# Mutating a nanobody against a Rhizobium meliloti ester cyclase

Target, the ester cyclase (possibly one domain of it): MSADAAKAVIRRFYTELFRDLASAEECISPDYVDHNNADAGHGPNVLRSHVAALLHTFPDFTIEIEDILAEGDRVVTRVSGRGTHAGTWMQIEPTGSVIHVKGINIDRVSNGRIVEH

Starting binder, a nanobody (VHH): QVQLQESGGGLVQAGGSLRLSCAASGNSISLYDLGWYRQAPGKEREFVAGIRWVIAMYADSVKGRFTISRDNAKNTVYLQMNSLKPEDTAVYYCAAARIGKTRLYWGQGTQVTVSS

Structure prediction before any mutation:
């Protein structure tokens, strides 16, 4: 798979993640593994649980790709996110505060799907 | 079930800094929202800071002075406390809630005393 094709998979994933989870899940292999979270299981069920929890707390959460690079089958993505605290979290009632986050992700893509994070 | 153990408390002069650590065992902290609460004598336990993934939130009284962070490889969450004030004197508790659940698990607490 070309670097451009791998980047396209990752762009679709982050574009859809908080907008259309079913579309984002199509980008994830059934065999997807996050090795740092061995207890979390496999595939898109881990993702679904985490996105649901995030959107419960920050219903308007969005993410943007700031930079995207590829080498071989690995894609590095720099992202930024924003949301408003509008749901209860750790027994804290909604505050209305706006949060901003930044992150760098490294993903491996195989056969048109994300297989490793 | 996760088990939590705080460390790093102590006596510090106003304007000083301390770093609290909360070591987790029994489960990976990646499965949890993590936070710090504090309780001063005669007061109710109050939220200080919390973190989910890389998203951090803070009580207004500590914004700009305290920073929560996590190290998943060490299964540890931290609270960096700068520009400490006597009002920050309290027992600080680490707390965890499994993502998607409401139950909080608590550490034993660590005393922070800020003298003028």
């Amino acid at each position: 798979m070309s670097a451009d094709a791998a980047k396209a998979v990752i762009r679709r994933f982050y574009t859809e993640l908080f907008r259309d989870l079913a579309s984002a899940e199509e980008c994830i292999s059934p065999d997807y593994v996050d090795h740092n979270n061995a207890d979390a299981g496999h595939g898109p069920n881990v993702l679904r649980s985490h996105v649901a929890a995030l959107l419960h707390t920050f219903p308007d959460f969005t993410i943007e790709i700031e930079d995207i690079l590829a080498e071989g089958d690995r894609v590095v993505t720099r992202v930024s996110g924003r949301g408003t605290h509008a749901g209860t979290w750790m027994q804290i009632e909604p505050t209305g505060s706006v949060i901003h986050v930044k992150g760098i992700n490294i993903d491996r893509v195989s056969n048109g799907r994300i297989v490793e994070h | 079930q996760v088990q939590l153990q705080e460390s790093g408390g102590g006596l510090v002069q106003a304007g000083g800094s301390l770093r609290l650590s909360c070591a987790a065992s029994g489960n990976s902290i990646s499965l949890y929202d993590l936070g710090w609460y504090r309780q001063a004598p005669g007061k109710e336990r109050e939220f200080v800071a919390g973190i989910r993934w890389v998203i951090a939130m803070y009580a207004d009284s500590v914004k700009g002075r305290f920073t929560i962070s996590r190290d998943n490889a060490k299964n540890t969450v931290y609270l960096q406390m700068n520009s400490l004030k006597p009002e920050d004197t309290a027992v600080y508790y680490c707390a965890a809630a499994r993502i998607g659940k409401t139950r909080l698990y608590w550490g034993q607490g660590t005393q922070v005393t800020v003298s003028s």

The site on the target combines helical residues such as Phe18, His50, Ala53, Leu54 and Thr57, strand residues such as Ile99 and Val101, and loop residues including Asn37, Phe58 and the stretch from Trp89 to Ile92. The nanobody meets it with all three CDR loops and part of its framework.

All structures and binding outcomes here come from computation, not experiment. Each design adds one mutation to the baseline, the best binder so far. Numbering runs sequentially along each chain and follows no antibody scheme.

## V54F

If V54F is introduced in CDR2, does predicted binding go down?

Result: No, it goes up. Val54 reaches only the target's Val101, whereas phenylalanine also meets Phe18, Leu54 and Phe61. The binder's neighbouring Trp53 gains contacts with target Phe18, Leu47 and Val51. The larger ring probably fills hydrophobic space that valine leaves empty. V54F joins the baseline.

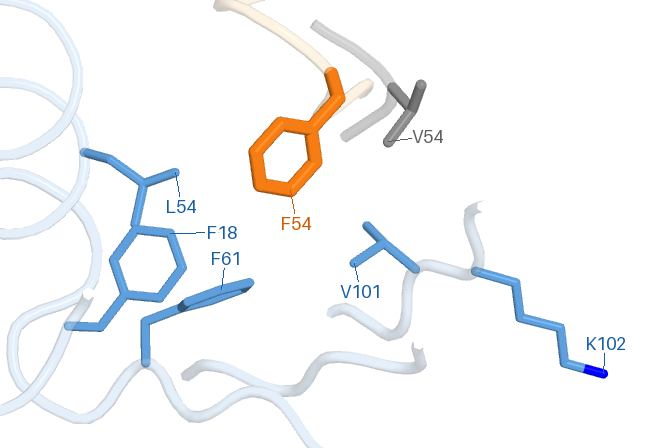
V54F, with the old side chain gray, the new one orange and target residues, including Phe18, Leu54, Phe61 and Val101, blue. The close-ups each come from a single predicted structure, whose polar contacts are dashed; the text goes by what most predictions agree on, which may be fewer bonds.

## I99P

Which is predicted to bind more tightly, the CDR3 variant I99P or the baseline?

Result: Neither; they look equivalent. The binder's Ile99 rests against target His50, while proline only grazes Ala53. That histidine contact seems dispensable, and the baseline stands.

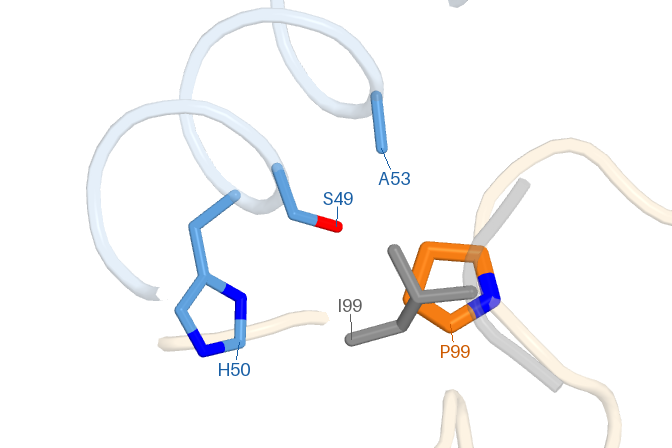
I99P beside target Ser49, His50 and Ala53.

## D33L

Does D33L, in CDR1, affect modelled binding?

Result: It seems to: binding weakens sharply. Asp33 hydrogen-bonds to target Trp89 and lies against both it and Met90. Leucine's side chain cannot accept a hydrogen bond, and its bulk may fit poorly. The variant yields no reliable binding arrangement, so the cause is uncertain. Asp33 stays.

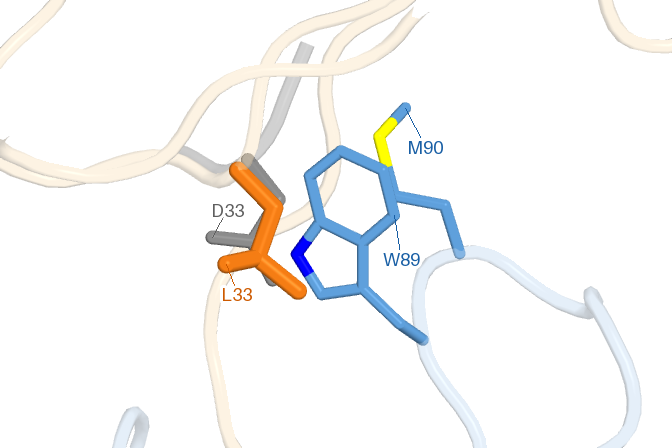
D33L with target Trp89 and Met90.

## A95Q

Is A95Q, at the base of CDR3, expected to make the binder stick better?

Result: No, binding stays roughly where it was. Alanine just brushes target Met90, while glutamine hydrogen-bonds to Gln91. Meanwhile, the binder's Asp33 loses its bond and packing with Trp89, and its Ile99 leaves His50. The gain and losses may cancel, and the mutation is not kept.

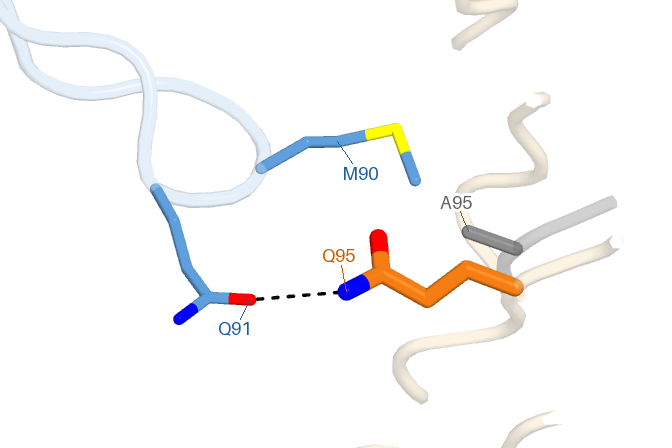
A95Q near target Met90 and Gln91.

## I99V

True or false: I99V would boost predicted affinity.

Result: True, affinity goes up. Isoleucine touches target His50, whereas the shorter valine settles against Ser49. A compact branched side chain may sit more comfortably on this helix, though the contacts only partly explain the gain. I99V is carried forward alongside V54F.

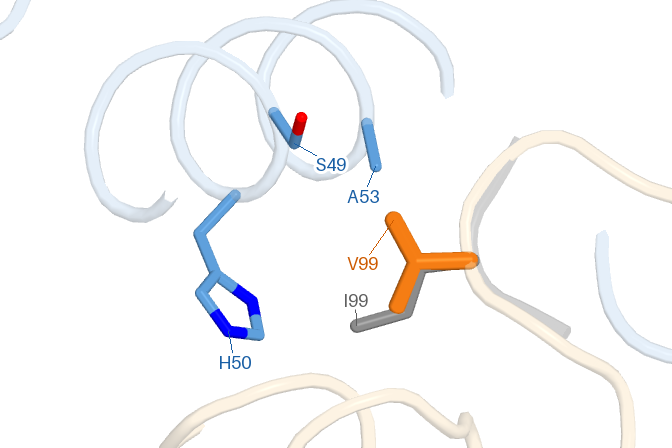
I99V beside target Ser49, His50 and Ala53.

## M57I

What happens to modelled binding in the CDR2 variant M57I?

Result: It likely goes down. Both side chains touch target Phe58, His85 and Trp89, and the binder's Leu104 even gains a contact with Met90, so the contacts do not explain the drop. Flexible methionine may follow these rings better than branched isoleucine. Met57 stays.

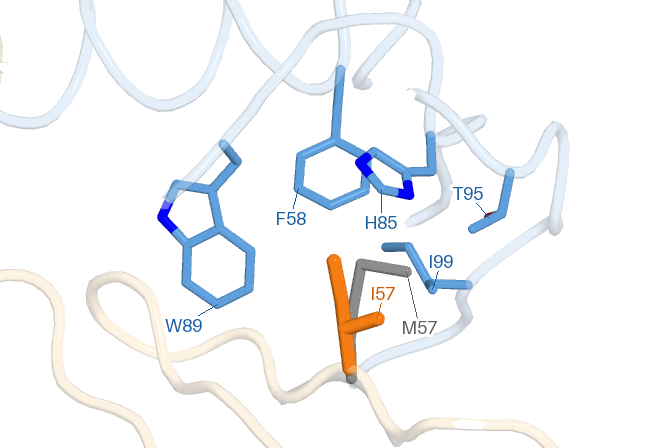
M57I among target Phe58, His85 and Trp89.

## R52Q

If R52Q is introduced in CDR2, does predicted binding fall?

Result: No, it rises. Arginine hydrogen-bonds to target Thr57 and the Ala53 backbone, and lies against Ala53 and Trp89. Glutamine keeps both bonds, stays against Trp89 and adds a hydrogen bond to it. Elsewhere, the binder's Phe47 meets Trp89, its Val99 reaches His50, and its Thr102 backbone bonds to Gln91.

A shorter, neutral amide, able both to donate and to accept hydrogen bonds, probably suits this spot better than a long, charged side chain. R52Q enters the baseline.

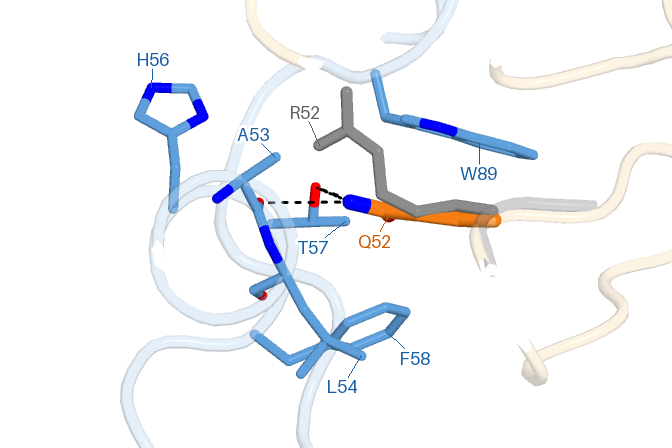
R52Q with target Ala53, Thr57 and Trp89.

## L104S

Which has the tighter predicted binding, the CDR3 variant L104S or the baseline?

Result: The baseline does. Leu104 covers target Met90 and Gln91, but serine hardly reaches Gln91, and the binder's Thr102 loses its backbone bond to that residue. Serine is probably too small and polar to replace leucine's packing, so Leu104 stays.

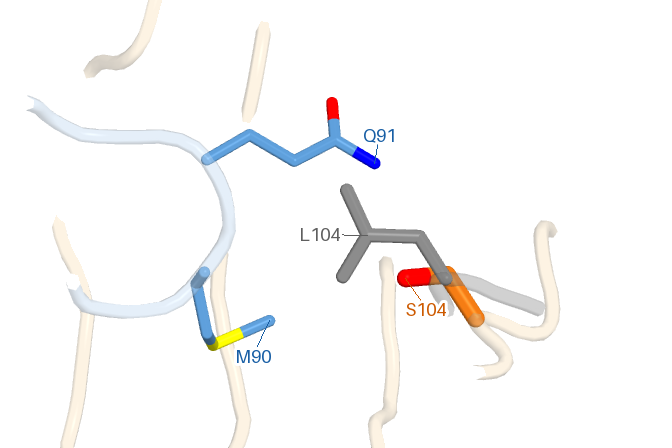
L104S beside target Met90 and Gln91.

## L34E

Does L34E, in CDR1, affect computed binding?

Result: It doesn't appear to. Leucine and glutamate both make only glancing contact with target Trp89 and Met90. The bond from the binder's Thr102 to Gln91 disappears, which suggests that this bond alone is not decisive. The baseline is unchanged.

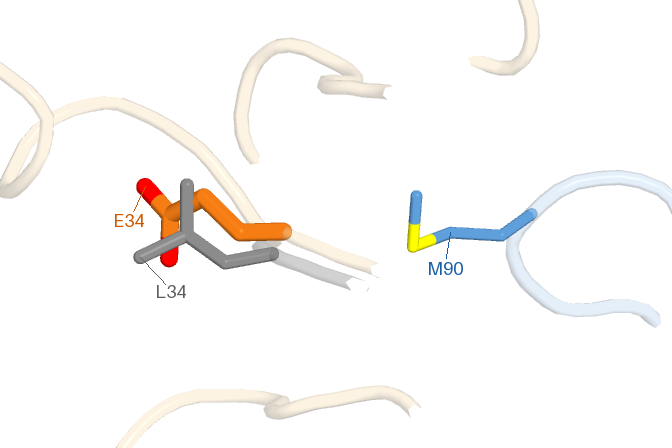
L34E near target Met90.

## F54Y

Is F54Y predicted to make the binder stick better?

Result: No, it makes binding worse. Tyrosine hydrogen-bonds to target Asn36 but gives up phenylalanine's packing with Phe18, Leu54, Phe61 and Val101. The binder's Leu31 and Gln52 gain contacts with target Ala40 and Leu54, respectively, without making up the loss. The hydroxyl may draw the ring away from its hydrophobic partners. Phe54 stays.

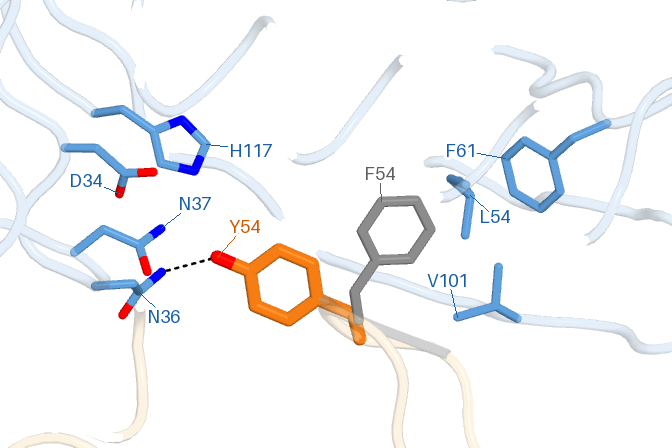
F54Y with target Asn36, Leu54, Phe61 and Val101.

## A96L

True or false: A96L, in CDR3, would raise modelled affinity.

Result: False; affinity stays level. Either side chain merely skims target Met90. The binder's Leu31, Gln52 and Ala97 gain contacts with target Ala40, Leu54 and Met90, respectively, while its Ser30 and Gln52 lose hydrogen bonds to His50 and Trp89. These shifts may balance out, and the mutation is left behind.

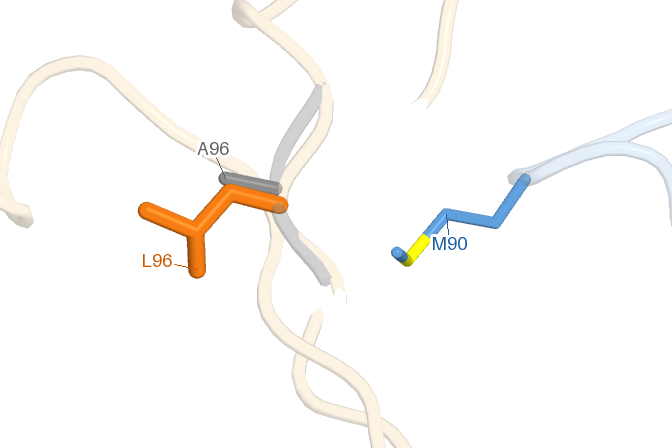
A96L near target Met90.

## L31D

What happens to predicted binding in the CDR1 variant L31D?

Result: It likely stays put. Leucine and aspartate each only graze target Ala40. The position seems too peripheral for a switch from hydrophobic to charged to matter, and the baseline keeps Leu31.

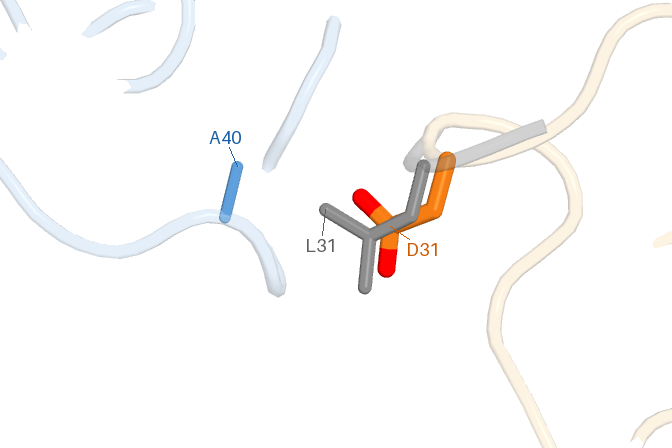
L31D near target Ala40.

## S30Q

If S30Q is introduced in CDR1, does computed binding go down?

Result: No, it holds steady. Both residues touch target Asn37 and bond to His50 through their own backbone, an interaction that needs no particular side chain. Glutamine adds a hydrogen bond to the Asn37 backbone, perhaps worth little because water competes for such bonds. Ser30 stays.

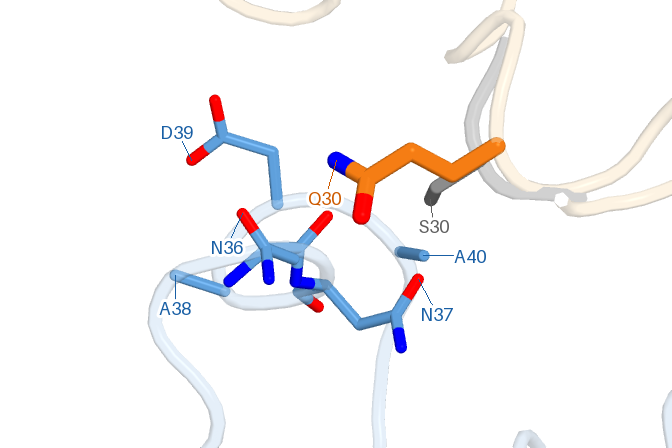
S30Q beside the target loop from Asn36 to Ala40.

## A97S

Which is expected to bind more tightly, the CDR3 variant A97S or the baseline?

Result: Neither; they look alike. Serine, like alanine, has only marginal contact with target Met90, and its hydroxyl finds no partner on the target. The binder's Leu31 gains a contact with Ala40, to no evident benefit. The baseline stands.

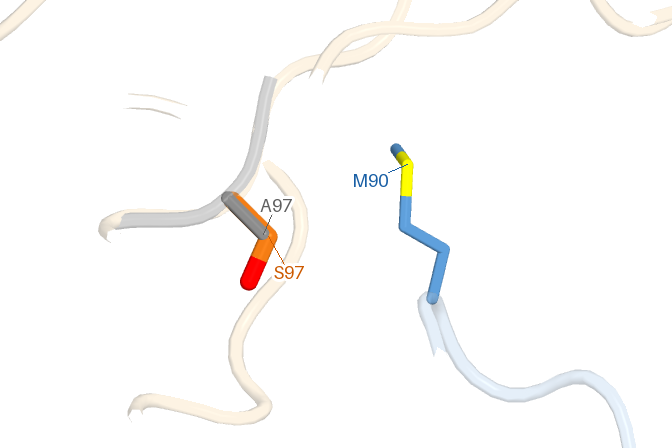
A97S near target Met90.

## L104G

Does L104G affect predicted binding?

Result: It seems to: binding weakens. Leucine's contacts with target Met90 and Gln91 vanish, as glycine has no lasting hold on the target. The binder's Thr102 also loses its bond to Gln91. As with serine, the missing hydrophobic bulk is the likely cause, and Leu104 is retained.

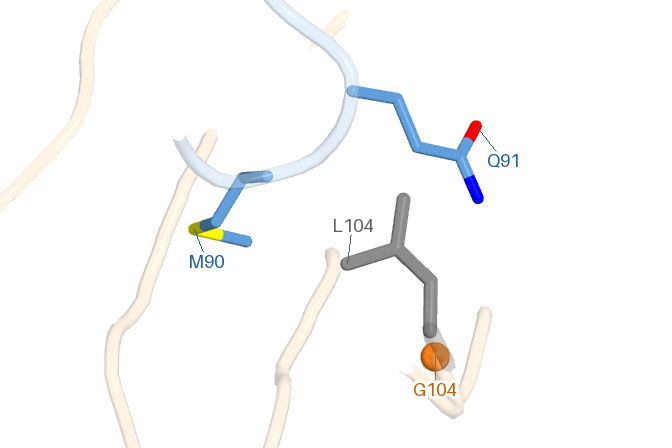
L104G beside target Met90 and Gln91.

## F54R

Is F54R expected to make the binder stick better?

Result: No, binding gets worse. Arginine hydrogen-bonds to target Asn105 in place of packing with Phe18, Leu54, Phe61 and Val101. The binder's Gln52 gains a contact with target Leu54, while its Val99 leaves Ser49. As with tyrosine, one polar bond seems a poor trade for the hydrophobic cluster. Phe54 stays.

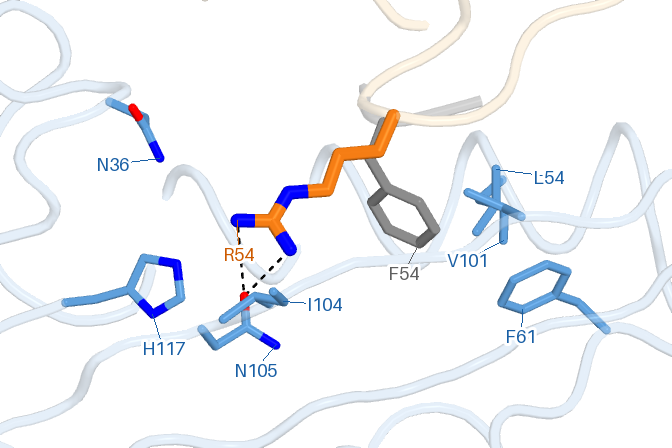
F54R with target Leu54, Phe61, Val101 and Asn105.

## What this target wants from a binder

The best design carries R52Q, V54F and I99V. It is predicted to bind far better than the starting nanobody, and its interface is modelled with confidence.

Its sequence: QVQLQESGGGLVQAGGSLRLSCAASGNSISLYDLGWYRQAPGKEREFVAGIQWFIAMYADSVKGRFTISRDNAKNTVYLQMNSLKPEDTAVYYCAAARVGKTRLYWGQGTQVTVSS

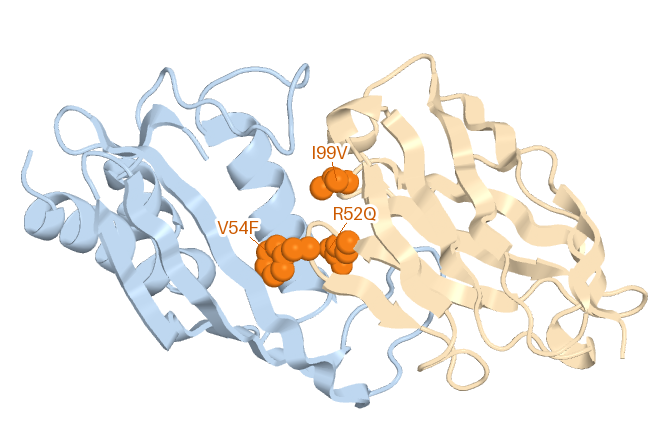
The whole final complex, with the target pale blue, the binder pale orange and the side chains that differ from the start as orange spheres.

The predictions favor a hydrophobic centre built on CDR2. Binder position 54 does best with phenylalanine, set against target Phe18, Leu54, Phe61 and Val101. The binder's Trp53 and Ile55, never varied, extend that packing. Methionine is preferred to isoleucine at binder position 57, beside target Phe58 and Trp89.

Around target Trp89, the models favor compact hydrogen-bonding side chains: the binder's Asp33, and its Gln52, which also bonds to Thr57 and the Ala53 backbone. In CDR3, they favor valine at 99, against target Ser49 and His50, and leucine at 104, against Met90 and Gln91.

The predictions argue against tyrosine or arginine at binder position 54, serine or glycine at 104 and, most strongly, leucine at 33. The mutations tried at 30, 31, 34, 95, 96 and 97 change little, even when they add a hydrogen bond.